The target is a multi-ubiquitin domain-containing protein from Hyphomicrobiales.

Target sequence: MTNDDKKDGHDKTITIVVNGTPHSVPKNDELTYAEVVTYFDPTYPQHPQTVYSVTYTRGDKPKEGTLSPGGSVKAKDGMDFHVIPTSES

Starting nanobody sequence: EVQLVESGGGVVQPGGSLRLSCAASGFTVSLSIMYWYRQAAGIERELIASIGLVDAKYYVDSVKGRFTISRDNSENTMYLQMNSLRAEDTGLYYCARLNAAAVGPGGSTLDDYIYWGQGTLVTVSS

Backbone model:
Amino acid sequence: MTNDDKKDGHDKTITIVVNGTPHSVPKNDELTYAEVVTYFDPTYPQHPQTVYSVTYTRGDKPKEGTLSPGGSVKAKDGMDFHVIPTSES
Amino acid sequence: EVQLVESGGGVVQPGGSLRLSCAASGFTVSLSIMYWYRQAAGIERELIASIGLVDAKYYVDSVKGRFTISRDNSENTMYLQMNSLRAEDTGLYYCARLNAAAVGPGGSTLDDYIYWGQGTLVTVSS
């Protein structure tokens, strides 16, 4: 263990999982609702009427939660997202 | 200020090739989800290719195998290499960037979710 963290070159990536499929994202990035949905559906936002439910586990503060439209969450290695298209009822 | 400037369009014969460029300012290309769209006369813009945060690439079936999306981080520029061009590829080609902070699902248009360039014209004719 060393105290040399001031010199960190952080071009590194981490892995998140979206509906069971792993994706590489930049380390220390915040992931927005729009970005996470795009990993599920790479044509997003071509159908802007579709509303998505986005939940996650293995996060960092909080460890689990919901990502609302316009929101973001800090990316953490191994985060597990579930994206489900929904409709207003 | 986010700006996207396309170039490289022109007139080419069927079977020919063109390389489009999208020079970006106000954001880092390698940290963005970006797209190429095209628009034929009288038709709405259609997605043709995308490139993700760590260069994950997507192509619609009509261009798969003929077009290649890429980017050059040192020039902050995205490219579209178009090979084996066909008459139906004629149209106005836009580069685009996902507005990652977009809100307001339901009733929204693409313009609420996308920063657009101004387009570059590609004409494929014999």
């Amino acid at each position: 263990m060393t105290n040399d963290d001031k010199k960190d070159g952080h071009d590194k990536t981490i892995t998140i999982v979206v509906n069971g499929t792993p994706h590489s994202v930049p380390k220390n990035d915040e992931l927005t609702y729009a970005e996470v949905v795009t990993y599920f559906d790479p044509t997003y936002p071509q159908h802007p009427q579709t509303v998505y439910s986005v939940t996650y586990t293995r996060g960092d503060k909080p460890k689990e939660g919901t990502l609302s439209p316009g929101g973001s969450v800090k990316a953490k290695d191994g985060m597990d997202f579930h994206v489900i298209p929904t409709s207003e009822s | 200020e986010v700006q996207l400037v396309e170039s490289g369009g022109g007139v080419v014969q069927p079977g020919g090739s063109l390389r489009l460029s999208c020079a970006a300012s106000g954001f880092t290309v390698s940290l963005s989800i970006m797209y190429w769209y095209r628009q034929a006369a009288g038709i709405e813009r259609e997605l043709i290719a995308s490139i993700g945060l760590v260069d994950a690439k997507y192509y619609v079936d009509s261009v798969k195998g003929r077009f290649t999306i890429s980017r050059d981080n040192s020039e902050n520029t995205m490219y579209l290499q178009m090979n084996s061009l066909r008459a139906e590829d004629t149209g106005l080609y836009y580069c685009a960037r996902l507005n990652a902070a977009a809100v307001g699902p339901g009733g929204s248009t693409l313009d609420d979710y996308i920063y657009w360039g101004q387009g570059t014209l590609v004409t494929v004719s014999s």

All structures and binding effects described here are computed predictions, and none has been measured.

The first candidate carries P105G in CDR3, and the predicted outcome is a loss of binding. Binder P105 only grazes target P48, V51 and P69, yet with glycine there the nanobody cannot be placed reliably on the target. Proline restricts a backbone and glycine frees it, so P105 may matter mainly for the shape of the loop. The starting sequence remains the parent, the best design so far and the basis of the next candidate.

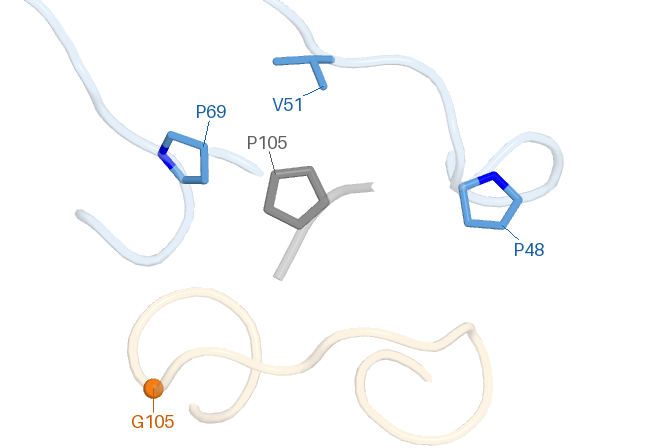
P105G laid onto the parent's pose near target P48, V51 and P69, with the old side chain gray, the new one orange and target residues blue. These views use one predicted model apiece and draw its polar contacts as dashes; the text goes by what most predictions agree on, which may be fewer bonds.

Versus the parent, A101Y is predicted to bind better. Alanine at this CDR3 position makes no lasting contact, whereas tyrosine rests against T32 on a target strand. The large ring probably covers surface that a methyl group cannot reach. A101Y is carried forward.

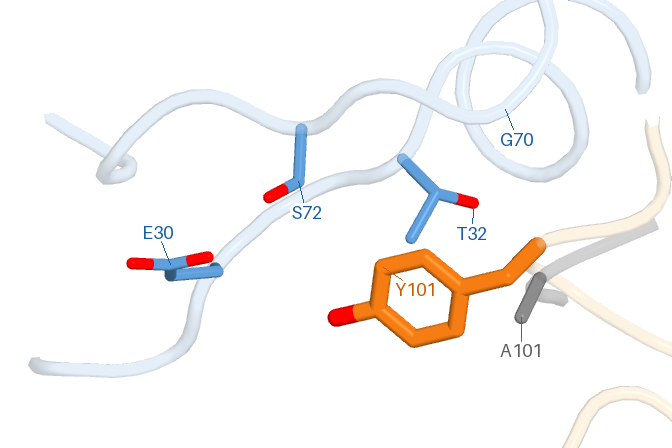
A101Y with target E30, T32, G70 and S72.

Relative to the new parent, S30R leaves the modelled association about the same. The CDR1 serine has no stable partner, and arginine forms a salt bridge with target D11. Such a pair may gain little once the costs of shedding water and ordering a long side chain are paid. The mutation is not kept.

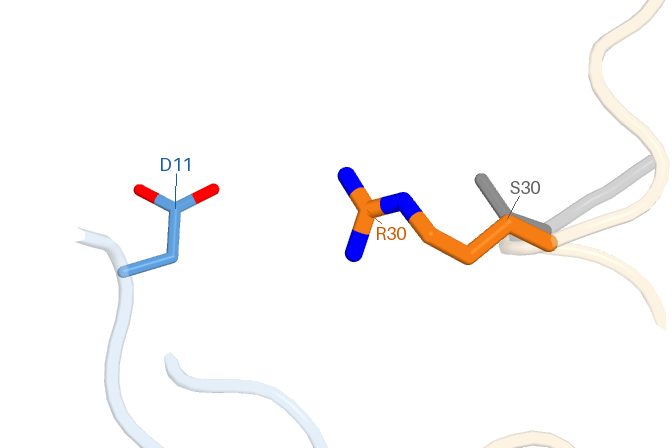
S30R with target D11.

For T109S, the computed outcome is essentially no change. Either residue at this CDR3 position just brushes target P48, which suggests that threonine's methyl group adds little. Binder L98 loses its contact with target E35, and binder G107 its backbone hydrogen bond to target Q49, at no evident net cost. The parent stays.

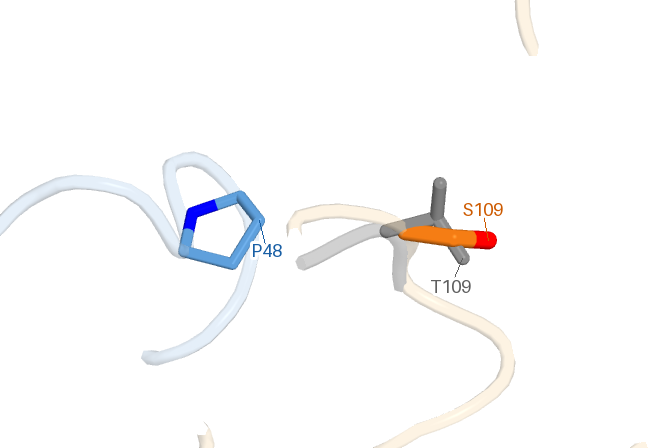
T109S beside target P48.

Compared with the parent, I33V/G52I is expected to bind better. In CDR1, valine preserves isoleucine's contacts with E35 and T38 on a target helix. In CDR2, where glycine had no steady contact, I52 lies against target T38, Y39 and P42. Binder L31 and L53 also gain contacts with target P26 and Y39 respectively, and binder S50 hydrogen-bonds to the backbone of target P42, although the same L98 and G107 contacts lapse as with T109S. Filling space at position 52 is a plausible explanation, but neither mutation is tested alone. Both join the parent.

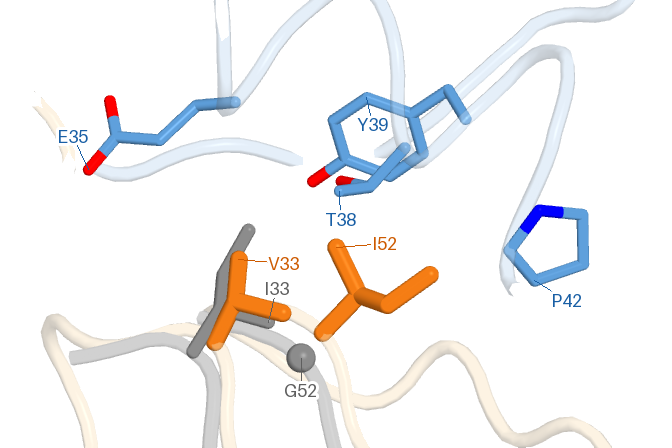
I33V/G52I with target E35, T38, Y39 and P42.

I52N/L110W greatly weakens the predicted association. Asparagine retains only a glancing contact with target Y39, while tryptophan in CDR3 meets target P45 and Q46 as leucine did. Binder L53 loses target Y39, and binder V54 loses target T13 and S24. New hydrogen bonds from CDR3 to target E30 and G70 do not make up the difference. A polar amide probably suits this largely nonpolar patch poorly, though the bulky tryptophan may share the blame. Neither mutation is kept.

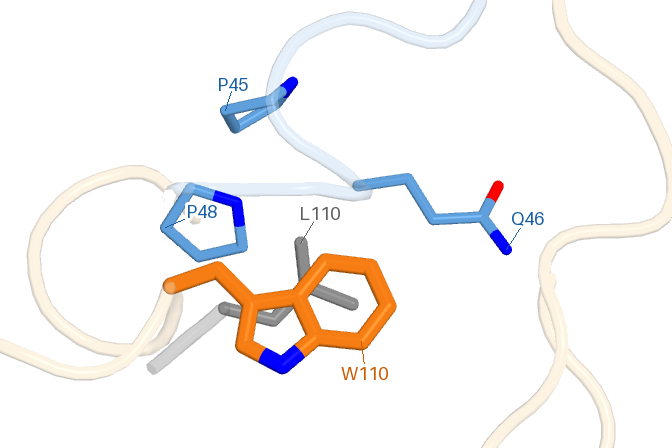
L110W with target P45, Q46 and P48.

The predicted result of V33A is a large loss of binding. Valine touches target E35 and T38, and alanine holds neither, although binder L98 regains target E35. Since isoleucine and valine both reach the helix, alanine seems simply too short. The parent keeps V33.

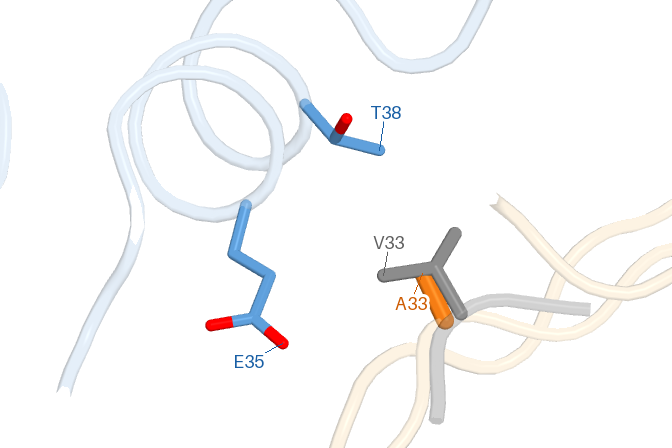
V33A with target E35 and T38.

Against the parent, V54S/I114W is modelled to bind far worse. In the parent, V54 of CDR2 nestles among target T13, S24, V25 and P26, and I114 of CDR3 touches target P45. The candidate has no dependable bound arrangement, so its contacts cannot be read. Lost nonpolar packing at 54, added bulk at 114 or both could be responsible, and the pair is dropped.

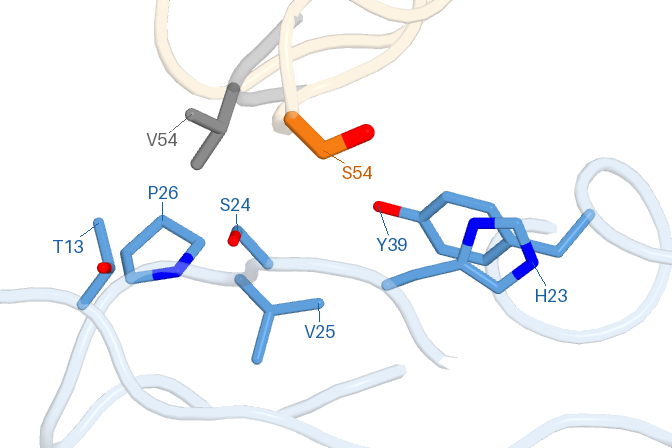
V54S laid onto the parent's pose, with target T13, H23, S24, V25, P26 and Y39.

V103I does not appreciably alter the computed association. This CDR3 valine skims P69 and G70 in a target loop, and isoleucine settles more firmly on G70. A closer contact need not bring a predicted benefit, and the parent is unchanged.

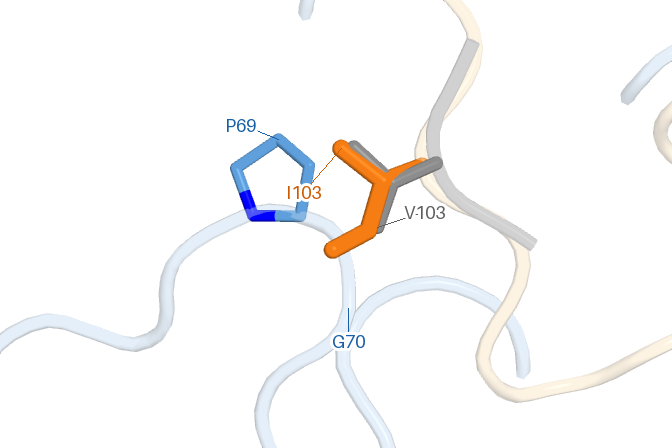
V103I with target P69 and G70.

The expected effect of V54P is a loss of binding. Proline keeps target P26 but gives up T13, S24 and V25, and binder A56 parts from target Y39. Gains elsewhere, including hydrogen bonds from CDR3 to target E30 and G70, do not compensate. Proline is also small and nonpolar, so valine's branched shape or less constrained backbone probably matters against these strands. V54 stays.

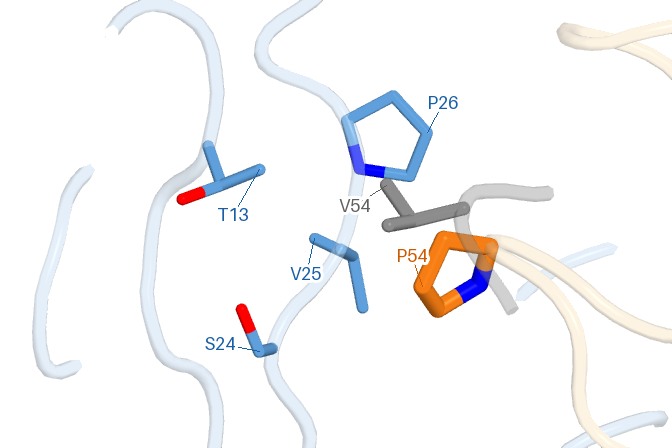
V54P with target T13, S24, V25 and P26.

Versus the parent, L31T is predicted to bind about equally well. Both side chains at this CDR1 position lean on target P26, so the contact appears to tolerate a smaller, more polar residue. The parent retains leucine.

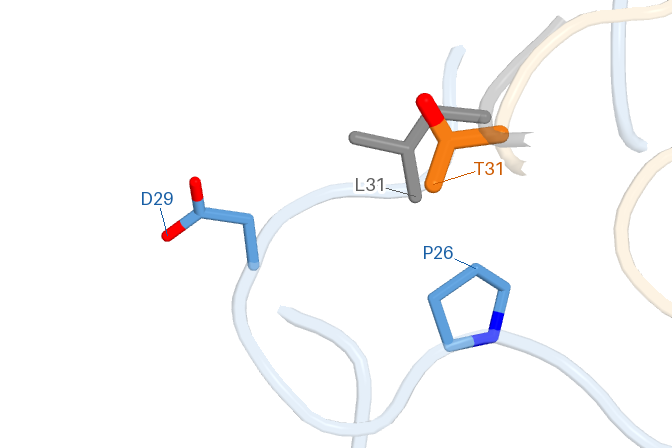
Binder mutation L31T with target P26 and D29.

V103A leaves the modelled association much as it is. Alanine sits against target P69, replacing valine's faint contacts with P69 and G70. With alanine, valine and isoleucine all faring alike, position 103 looks insensitive to modest changes in size. The mutation is not adopted.

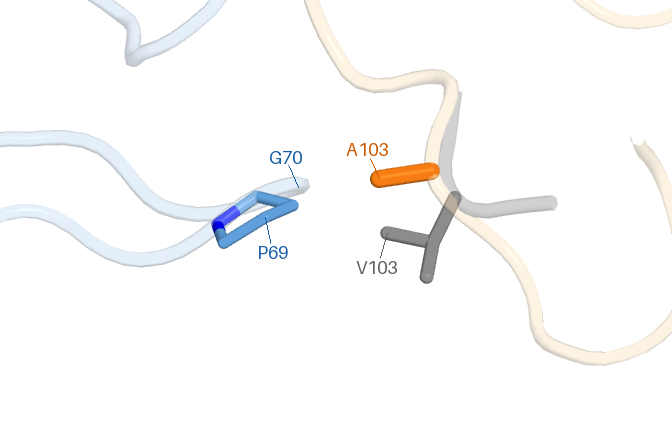
V103A with target P69 and G70.

For S50W/Y101S, the computed outcome is a large loss. Tryptophan in CDR2 contacts target P42 but forfeits serine's hydrogen bond to its backbone. In CDR3, serine loses the contacts that Y101 makes in this parent with target T32 and S72. Binder Y35 and L98 also lose their interactions with target Y44, with Y35 now touching target P45. The result fits the earlier benefit of tyrosine at 101, but crowding by W50 could contribute too. Both mutations are discarded.

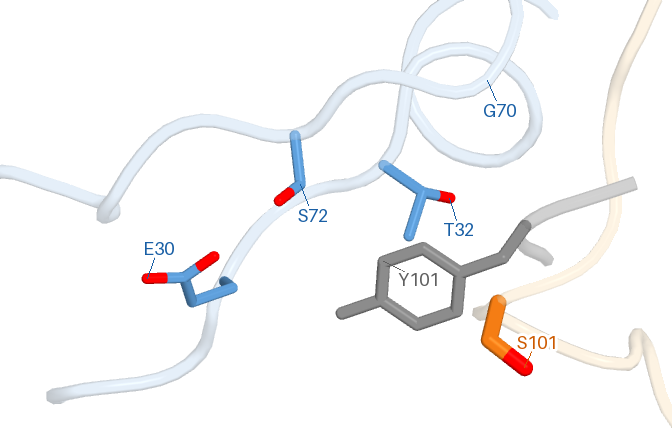
Y101S with target E30, T32, G70 and S72.

Compared with the parent, Y35L is predicted to bind better. The CDR1 tyrosine hydrogen-bonds to the backbone of target Y44, whereas leucine presses against target P45. In the binder's framework, Y37 gains a hydrogen bond to the backbone of target P45, and L47 gains contacts with target P45 and Q46. In exchange, binder V33 loses target T38, binder L110 loses target P45, and binder S50 loses its bond to target P42. The smaller side chain may let this short target helix settle against the framework, a fit apparently worth more than the interactions surrendered. Y35L is carried forward.

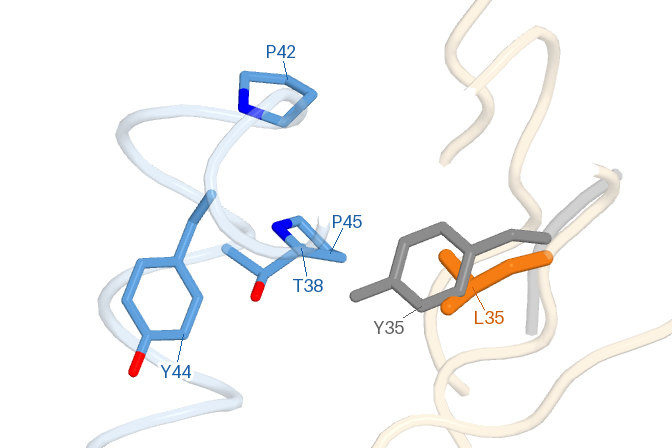
Y35L with target T38, P42, Y44 and P45.

Relative to this new parent, S30I/G107Y weakens the predicted association. Isoleucine, like serine, only skirts target P26, and tyrosine in CDR3 loses glycine's slight contact with target Q49. Binder L53 loses target P26, while binder V33 recovers target T38. Neither larger side chain finds a firm partner, and the loop may need glycine's flexibility, but the contacts do not settle the cause. The parent stands.

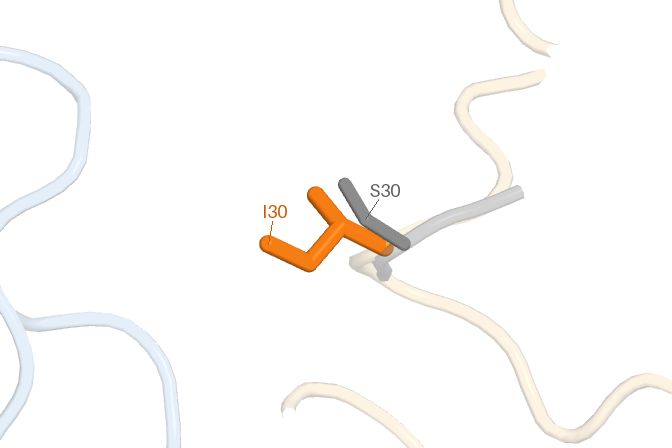
S30I, with no target residue close enough to be drawn.

The modelled consequence of L53F/A56I, both in CDR2, is a large loss of binding. Phenylalanine keeps leucine's contacts with target P26, E35 and Y39 and adds V25, while isoleucine touches target Y39 as alanine did. However, binder V54 loses target T13 and binder L98 loses target P45. Extra bulk at either position may push neighboring residues out of place. Neither mutation is retained.

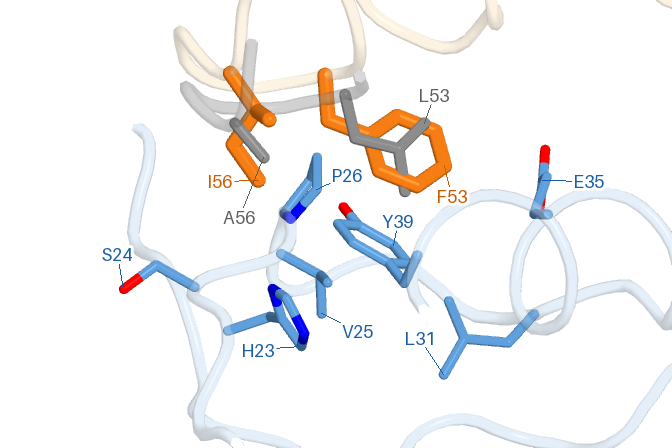
L53F/A56I with target H23, S24, V25, P26, L31, E35 and Y39.

Versus the parent, V54W is expected to bind far worse. Tryptophan reaches target T13 and P26 but loses S24 and V25, despite being much larger than valine. Together with the proline and serine candidates, this suggests a site that suits valine's compact, nonpolar shape. V54 again stays.

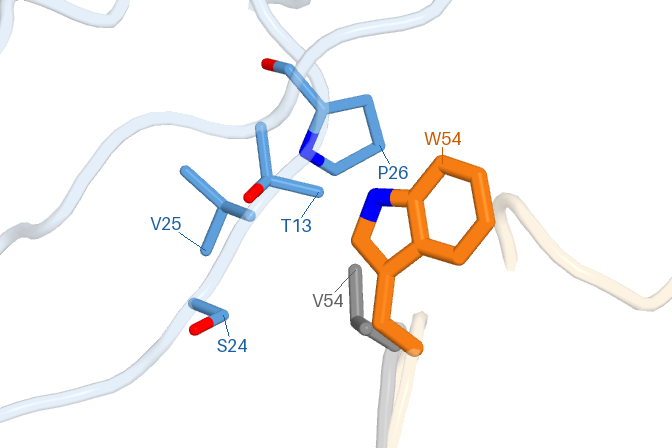
V54W with target T13, S24, V25 and P26.

L31T, now made in the parent containing L35, leaves the computed association about the same. Threonine again preserves leucine's contact with target P26, so the tolerance holds in both backgrounds. The mutation is not carried forward.

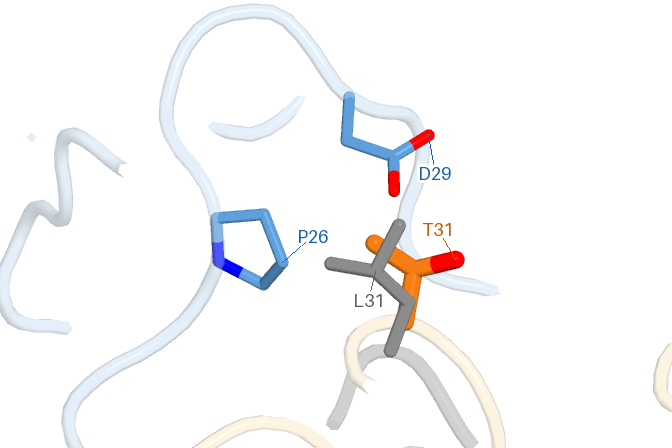
Binder mutation L31T beside target P26 and D29.

The predicted outcome of L53M/N99V is a large loss of binding. Methionine in CDR2 keeps target P26, E35 and Y39 and adds V25, while valine in CDR3 loses asparagine's light touch on target A34. Next door, binder A100 loses both its backbone hydrogen bond to target T32 and its contact with target E35, and in CDR2, A56 loses target Y39. N99 may help hold its loop in position, but its effect cannot be separated from that of L53M. The pair is rejected.

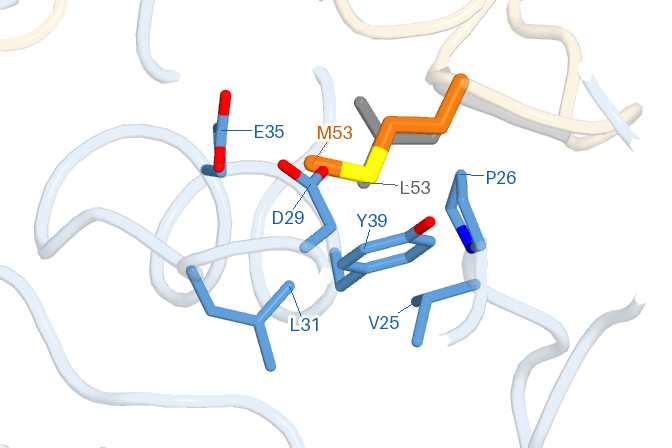
L53M with target V25, P26, D29, L31, E35 and Y39.

The best design overall combines I33V/Y35L/G52I/A101Y. It is predicted to bind far better than the starting nanobody, and its interface is modelled with confidence.

Final sequence: EVQLVESGGGVVQPGGSLRLSCAASGFTVSLSVMLWYRQAAGIERELIASIILVDAKYYVDSVKGRFTISRDNSENTMYLQMNSLRAEDTGLYYCARLNAYAVGPGGSTLDDYIYWGQGTLVTVSS

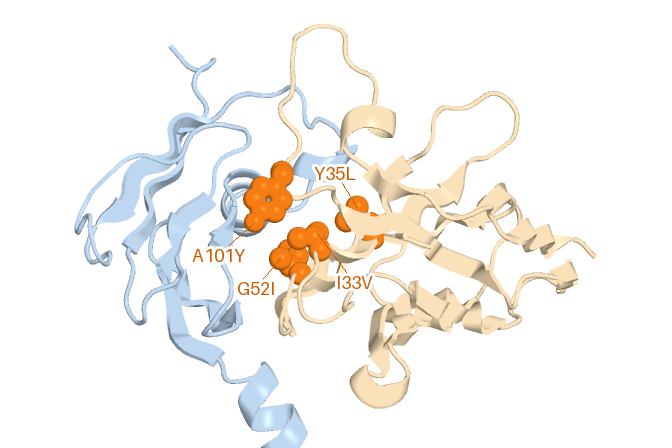
The whole final complex, with the target pale blue, the binder pale orange and the side chains that differ from the start as orange spheres.

Against this target, the predictions favor closely fitted nonpolar side chains of moderate size. In CDR2, I52 covers target T38 and Y39, L53 spans target P26, E35 and Y39, and V54 fits the target strands at T13 and S24 to P26. Binder A56 and Y58 extend this surface from target Y39 to P42 and T43. At binder position 35, leucine is preferred to tyrosine, meeting target P45 alongside framework L47 and a hydrogen bond from framework Y37. Position 33 favors valine over alanine, although that comparison precedes Y35L.

In CDR3, the predictions favor tyrosine at 101 against target T32, beside the backbone hydrogen bond from binder A100 to the same residue. Binder L98 rests on target A34 and P45, binder L110 and Y113 rest on target P48, and the backbone of binder S108 bonds to target Q49. Binder P105 is worth keeping despite its slight contact, whereas positions 31, 103 and 109 accept the modest changes tried without predicted gain.

The predictions argue against replacing V54 with proline or tryptophan, trimming position 33 to alanine or putting glycine at 105. With less certainty, because the mutations come in pairs, they also disfavor a polar residue at 52 or 54, extra bulk at 50, 53 or 56, and replacement of N99 or G107. An added salt bridge or hydrogen bond does not by itself ensure better predicted binding, so each mutation is best judged by how the surrounding interface fits afterward.